An aspartate on a helix of the target, 4a-hydroxytetrahydrobiopterin dehydratase from Sessilibacter corallicola, meets both CDR1 and CDR3 of the starting nanobody. All structures and binding effects described here are computed, not measured.

Target: MSQYSQMNERDIDQELSRLIGWIKIESEGIAKLEKVFSYRDYQQAVQSAQRVADLADEHNHHPLLIIEWGKLTVQWWTHSANGLSETDFNLARATDDLLFVPQ

Starting nanobody: QVQLQESGGGLVQAGGSLRLSCAASGQTLSDYIVGWFRQAPGKEREFVALIFGKKGSAYYADSVQGRFTISRDNAETTVYLQMNSLKPEDTAVYYCAAKLLGSYGRLADAEYWGQGTQVTVSS

Folding the sequences together gives this model.
């Protein structure tokens, strides 16, 4: 029903199979989507993180962003679902739209 | 379904300016990611700029950063690419593309790649 409701495992597996480079992880019992993006230096990773931050504010749904030299890690999940919702998959695709390679 | 029409190309001397337009028919573009791509003879098509969201967040390829500006009109039916300080290496056919943000498929694989608009920068 709600795009913020917890998805069942079958739907998660189907949507995940349609993504490239995203994996399902678990952290403290909570399923999350994760992708790692590689860049030539720290500033490119920061700039890419800013694009994801703008996306998150647009949708009022915010990821974990970890910025390291040449690397940005993005994790999406829905707190109210204690896991993954359709919104997380929509935002994973939107993240790919904004961070297409090479940048 | 969005239909786009590109315009504004032409011949300009190095250092000059042009403004390209990408007009949408029948829809606003506020829910879309819209991008400009270009292809020079003998080269692969490359990303130039994109704009998305209600706030109009804009991002650019390194090769055009600081010289090109992507924007859209208040009605959100036309996207512009203002090209300043043009260089001969900016010579290409410029294409615009749009897709619903977060929908399946990539912007680079968007359905509309019409004939584009030619930009030629002479020295």
């Amino acid at each position: 029903m709600s795009q913020y409701s917890q998805m069942n495992e079958r739907d998660i597996d189907q949507e995940l199979s349609r993504l490239i480079g995203w994996i399902k992880i678990e952290s403290e019992g909570i399923a999350k989507l994760e992708k790692v993006f590689s860049y030539r230096d720290y500033q490119q990773a920061v700039q890419s993180a800013q694009r994801v931050a703008d996306l998150a504010d647009e949708h009022n749904h915010h990821p974990l962003l970890i910025i390291e030299w040449g690397k940005l890690t993005v994790q999406w999940w829905t707190h109210s679902a204690n896991g993954l919702s359709e919104t997380d998959f929509n935002l994973a695709r939107a993240t790919d739209d904004l961070l297409f390679v090479p940048q | 379904q969005v239909q786009l029409q590109e315009s504004g190309g032409g011949l300009v001397q190095a250092g000059g300016s042009l403004r390209l337009s990408c007009a949408a028919s029948g829809q606003t573009l506020s829910d879309y990611i819209v991008g400009w791509f270009r292809q020079a003879p003998g080269k692969e098509r490359e990303f130039v700029a994109l704009i998305f969201g209600k706030k109009g967040s804009a991002y650019y390829a390194d090769s055009v950063q600081g010289r090109f500006t992507i924007s859209r009109d208040n009605a959100e039916t036309t996207v512009y690419l203002q090209m300043n300080s043009l260089k001969p290496e900016d010579t290409a056919v410029y294409y615009c593309a749009a897709k619903l943000l977060g929908s399946y498929g990539r912007l680079a694989d968007a359905e509309y790649w019409g004939q584009g608009t030619q930009v030629t920068v002479s020295s």

That aspartate is target D97, with leucines and charged residues nearby. Numbering runs sequentially along each chain, without an antibody scheme. Every mutation is in the binder, and each design is compared with the template, the best design so far.

## Design 1: position 52

F52 in CDR2 packs against target D54, L55 and L98. What does F52->W do?

Result: The design ranks better and becomes the template. W52 keeps those contacts and reaches target E58, probably because its larger ring covers more of the helix. Binder Y59 gains target L98, while binder L101 trades target L55 for D97 and L98.

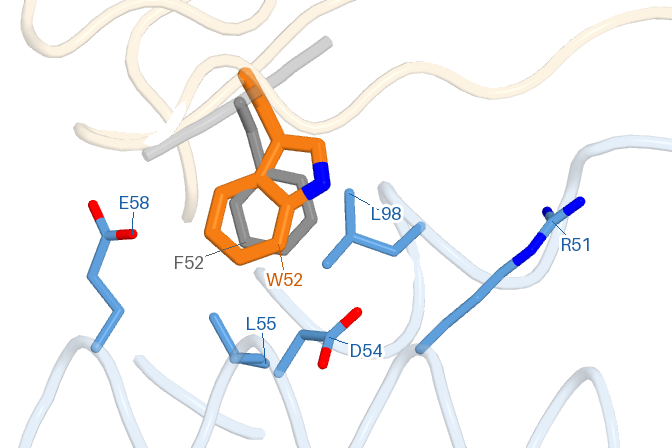
F52->W beside target D54, L55, E58 and L98, with the old side chain gray, the new one orange and target residues blue. Each close-up shows one of several predicted models, with close polar atoms joined by dashes; a bond that most other predictions lack is treated as absent in the text.

## Design 2: position 59

Y59 in CDR2 rests on target R51 and L98. How does Y59->L fare?

Result: It ranks worse. Leucine only grazes target R51, L98 and F100, suggesting that it lacks the reach and flat face of tyrosine.

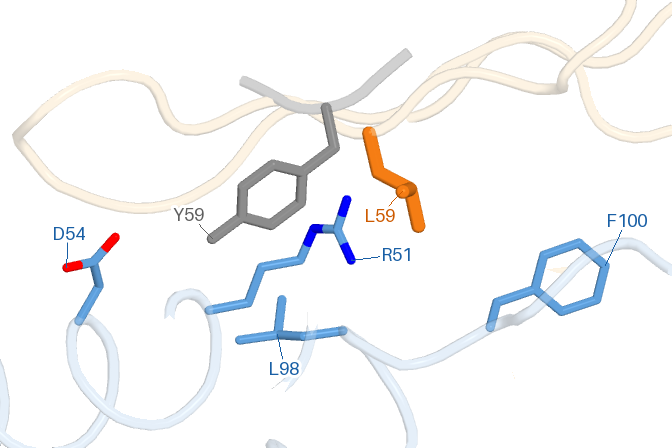
Y59->L with target R51, D54, L98 and F100.

## Design 3: positions 54 and 57

In CDR2, K54 packs on target E58 and hydrogen-bonds to it through the backbone, while S57 brushes target D54. What follows from K54->S with S57->R?

Result: The pair ranks better and is carried forward. S54 keeps the backbone bond and adds a side-chain hydrogen bond to E58, while R57 packs and forms a salt bridge with target D54. Both plausibly suit this acidic patch, but their contributions cannot be separated.

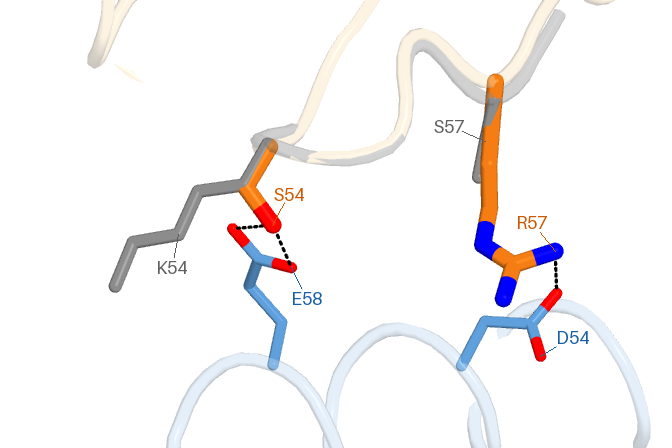
K54->S and S57->R with target D54 and E58.

## Design 4: position 31

D31 in CDR1 has no lasting contact with the target. What is the effect of D31->N?

Result: The ranking stays about level, and the template is kept. N31 also makes no stable contact, which probably explains why the charge matters little.

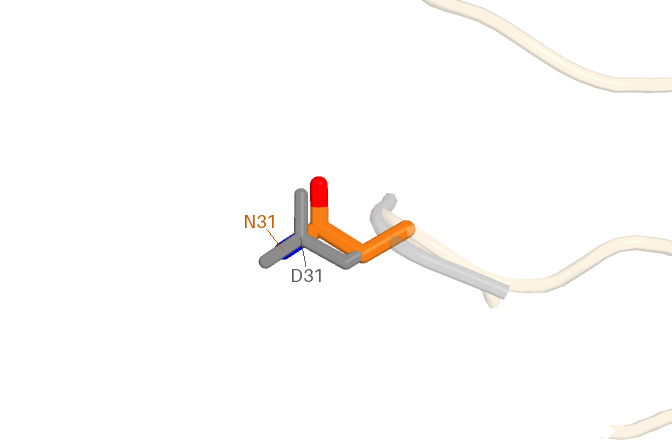
D31->N, with no target residue near enough to draw.

## Design 5: positions 59 and 102

Binder Y59 lies against target R51 and L98, and the backbone of G102 in CDR3 hydrogen-bonds to target R93 and D97. How does Y59->D with G102->F compare?

Result: This design ranks worse. D59 forms a salt bridge with R51 but leaves L98. F102 packs on target H59, N90, L91 and A94 but loses the backbone bond to D97. The new contacts apparently fail to repay the losses, though either mutation could be responsible.

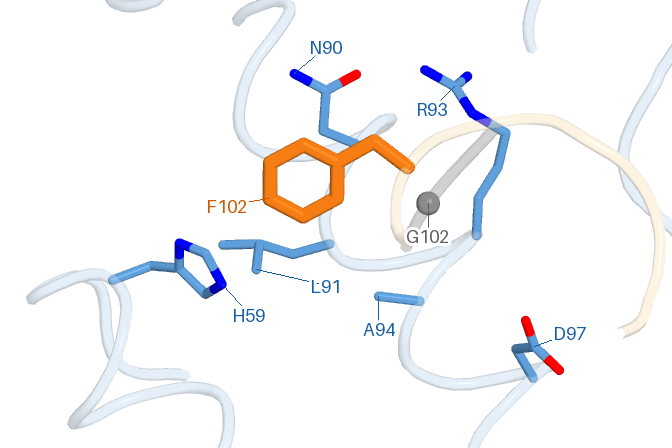
G102->F with target H59, N90, L91, R93, A94 and D97.

## Design 6: position 111

E111 in CDR3 makes no steady target contact. What happens with E111->D?

Result: It ranks about the same and is not adopted. D111 keeps the charge and likewise stays off the target.

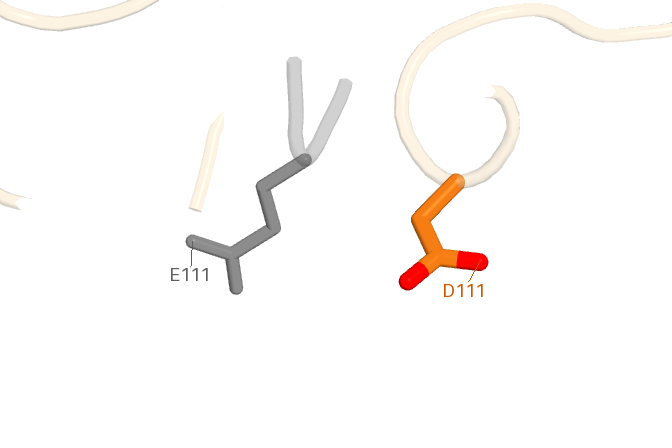
E111->D, with the old binder laid onto the new pose and no target residue close enough to draw.

## Design 7: positions 33 and 102

I33 in CDR1 packs on target D97, and the binder's G102 backbone bonds to target R93 and D97. What do I33->A and G102->D do together?

Result: They rank far worse, and no reliable pose emerges. Alanine may remove packing while aspartate brings negative charge near D97, but there are no contacts to confirm either idea.

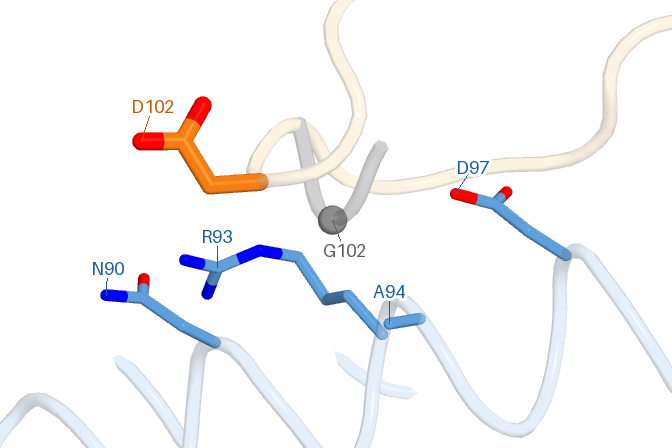
G102->D laid onto the earlier design's pose, with target N90, R93, A94 and D97.

## Design 8: position 102

Binder G102 holds target R93 and D97 through its backbone. What about G102->E alone?

Result: The design ranks far worse. E102 hydrogen-bonds to target H59, packs on N90 and keeps the R93 bond, but loses the one to D97. Binder Y104 switches a hydrogen bond from target R18 to R93, and binder L107 gains a backbone bond to D97. The same shifts accompany F102, suggesting that a side chain here disturbs the loop's fit.

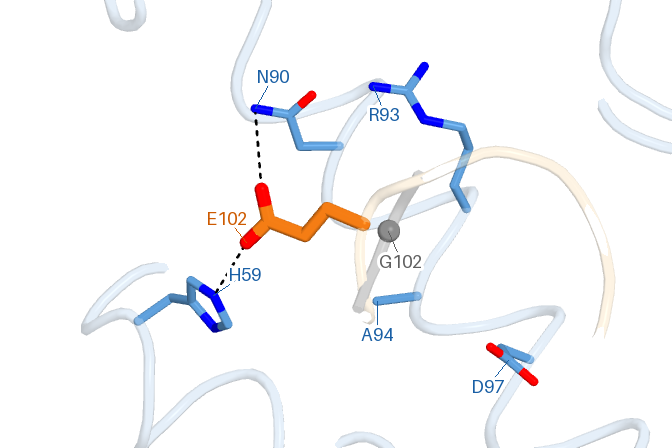
G102->E with target H59, N90, R93, A94 and D97.

## Design 9: position 52

Binder W52 spans target D54, L55, E58 and L98. How does W52->Y perform?

Result: It ranks worse. Y52 still packs on both leucines and hydrogen-bonds to the L55 backbone, but no longer packs on D54 or E58. Binder L101 also loses target L98. Broad coverage seems more valuable here than an added hydrogen bond.

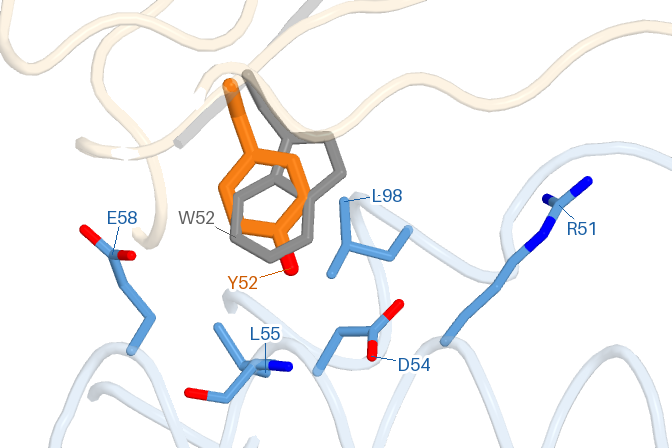
W52->Y with target R51, D54, L55, E58 and L98.

## Design 10: positions 59 and 99

Binder Y59 packs on target R51 and L98, while K99 in CDR3 forms a salt bridge with target D97. Where does Y59->R with K99->R land?

Result: Far worse is how this pair ranks. R99 retains the bridge. R59 hydrogen-bonds to the backbone of target L98 and F100 but puts positive charge beside R51, and binder F47 and L50 move from target V101 to F100. Repulsion may contribute, although neither mutation is isolated here.

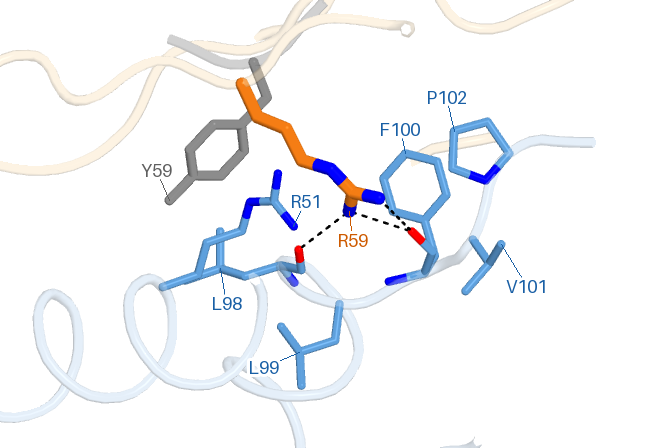
Y59->R with target R51, L98, L99, F100, V101 and P102.

## Design 11: position 100

L100 in CDR3 makes only glancing contact with target D97. What does L100->I do?

Result: It ranks better and becomes the template. I100 touches D97 just as lightly, so the contacts do not explain the gain.

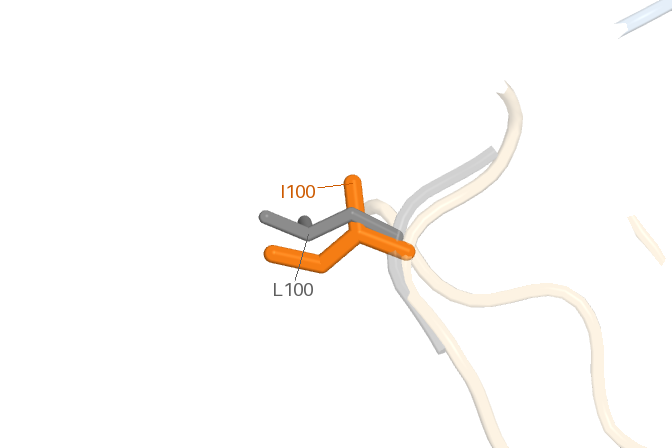
L100->I, with no target residue near enough to draw.

## Design 12: positions 100 and 104

Binder I100 grazes target D97. Y104 in CDR3 hydrogen-bonds to target E15 and R18 and packs on R18 and R93. How does I100->F with Y104->N fare?

Result: The combination ranks worse. Binder F100 still only grazes D97, while N104 loses the hydrogen bonds and scarcely reaches the arginines. Losing the tyrosine is a plausible cause, though position 100 may share the blame.

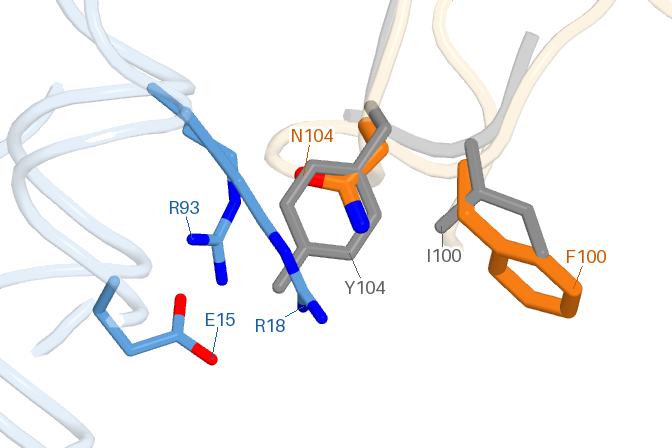
Y104->N and I100->F with target E15, R18 and R93.

## Design 13: positions 52 and 104

Binder W52 covers target D54, L55, E58 and L98, and binder Y104 engages target E15, R18 and R93. What comes of W52->I with Y104->S?

Result: The design ranks far worse, with no dependable placement on the target. Removing both aromatic rings probably leaves too little contact surface.

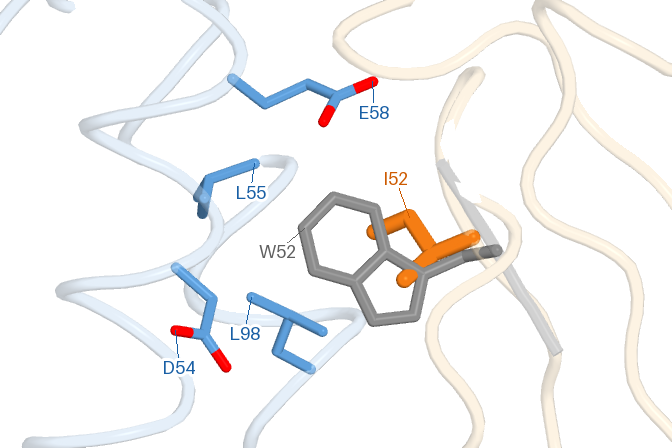
W52->I with target D54, L55, E58 and L98.

## Design 14: positions 33 and 101

Binder I33 rests on target D97, and L101 in CDR3 packs on target A94, D97 and L98. What is the effect of I33->R with L101->F?

Result: Together they rank far worse. R33 forms a salt bridge with D97, but binder K99 loses its own. F101 keeps A94 and exchanges D97 and L98 for target L55 and H59. Competition for the aspartate, a poorly fitting ring or both could be the cause.

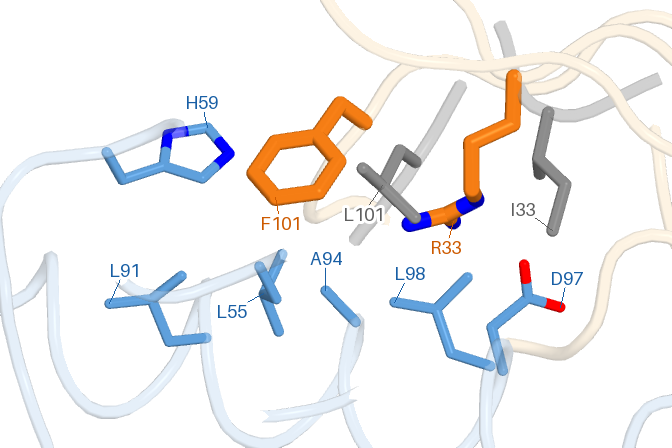
L101->F and I33->R with target L55, H59, L91, A94, D97 and L98.

## Design 15: position 99

Binder K99 both packs on target D97 and forms a salt bridge with it. How does K99->R alone compare?

Result: It ranks far worse. The bridge survives, but neither R99 nor binder I33 packs on D97. Arginine's broader tip probably fits poorly here, which may also account for much of the drop in design 10.

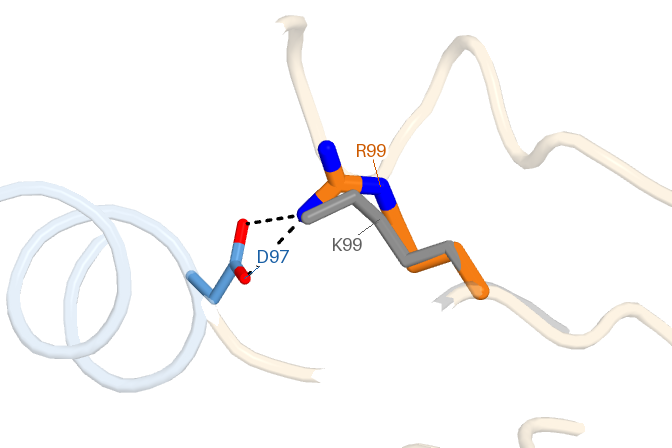
K99->R with target D97.

## Design 16: positions 102 and 104

The binder's G102 backbone bonds to target R93 and D97, while binder Y104 bonds to target E15 and R18 and packs on R18 and R93. What do G102->D and Y104->M do?

Result: This pair ranks far worse. D102 packs on target N90 and A94 without either backbone bond. M104 retains the arginine packing but loses the hydrogen bonds. The missing polar contacts likely matter, in unknown shares.

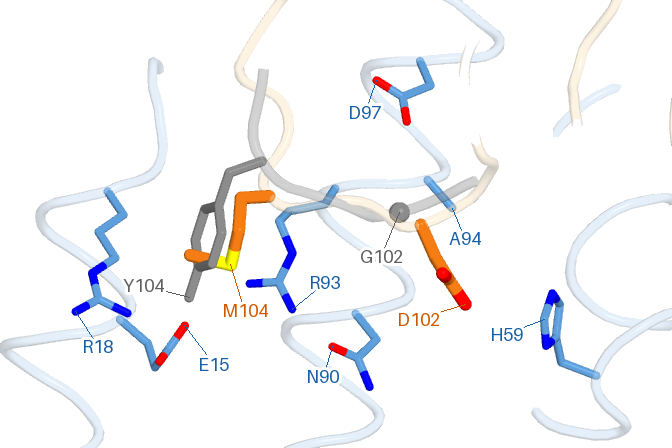
G102->D and Y104->M with target E15, R18, H59, N90, R93, A94 and D97.

## Design 17: positions 101 and 104

Binder L101 lies on target A94, D97 and L98, and binder Y104 contacts target E15, R18 and R93. How does L101->S with Y104->R perform?

Result: The design ranks far worse. S101 only skims target H59 and A94, and binder G102 loses its bond to D97. R104 forms a salt bridge with E15 but sits beside the like-charged R18 and R93. Lost packing and repulsion may both contribute.

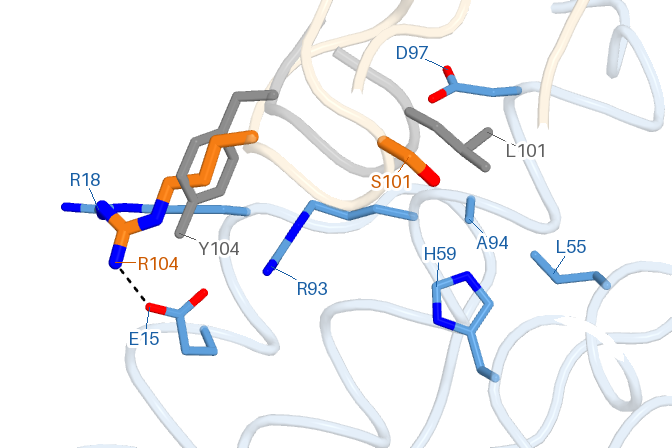
Y104->R and L101->S with target E15, R18, L55, H59, R93, A94 and D97.

## Design 18: position 33

Binder I33 packs against target D97. What happens with I33->L?

Result: It ranks about the same, so the template stands. L33 also packs on D97, suggesting that either aliphatic shape fits.

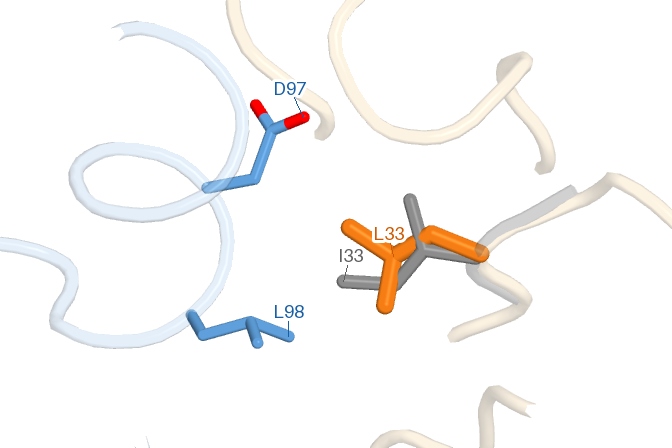
I33->L with target D97 and L98.

## What this target favors

The best overall is design 11, carrying F52->W, K54->S, S57->R and L100->I. It ranks far better than the starting nanobody, and its interface is predicted with confidence.

Final nanobody: QVQLQESGGGLVQAGGSLRLSCAASGQTLSDYIVGWFRQAPGKEREFVALIWGSKGRAYYADSVQGRFTISRDNAETTVYLQMNSLKPEDTAVYYCAAKILGSYGRLADAEYWGQGTQVTVSS

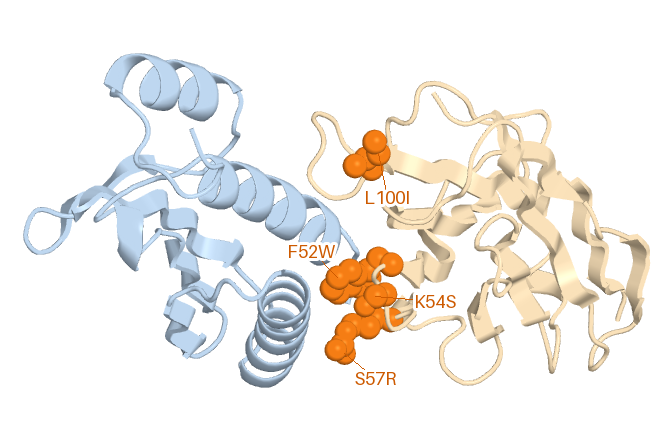
The final complex, with the target pale blue, the binder pale orange and side chains that differ from the start as orange spheres.

Around target D97, the predictions favor binder K99 for its salt bridge and packing, isoleucine or leucine at 33, and glycine at 102 for backbone bonds to target R93 and D97. Binder L101 supplies nonpolar packing on target A94 and L98. Isoleucine is preferred to leucine at binder position 100, for unclear reasons.

In CDR2, they favor broad aromatic side chains: W52 across target D54, L55, E58 and L98, and Y59 against target R51 and L98. Binder S54 and R57, tested only as a pair, provide a hydrogen bond and a salt bridge to the acidic patch. Binder Y104 combines a ring for target R18 and R93 with hydrogen bonds to E15 and R18, although it is never replaced alone. Framework F47 rests on target V101 and P102.

The predictions argue against arginine at binder position 99, smaller side chains at 52 or 59, and replacing G102. Less certainly, they disfavor positive charge beside the target's arginines. A new salt bridge does not appear to make up for lost packing or backbone hydrogen bonds.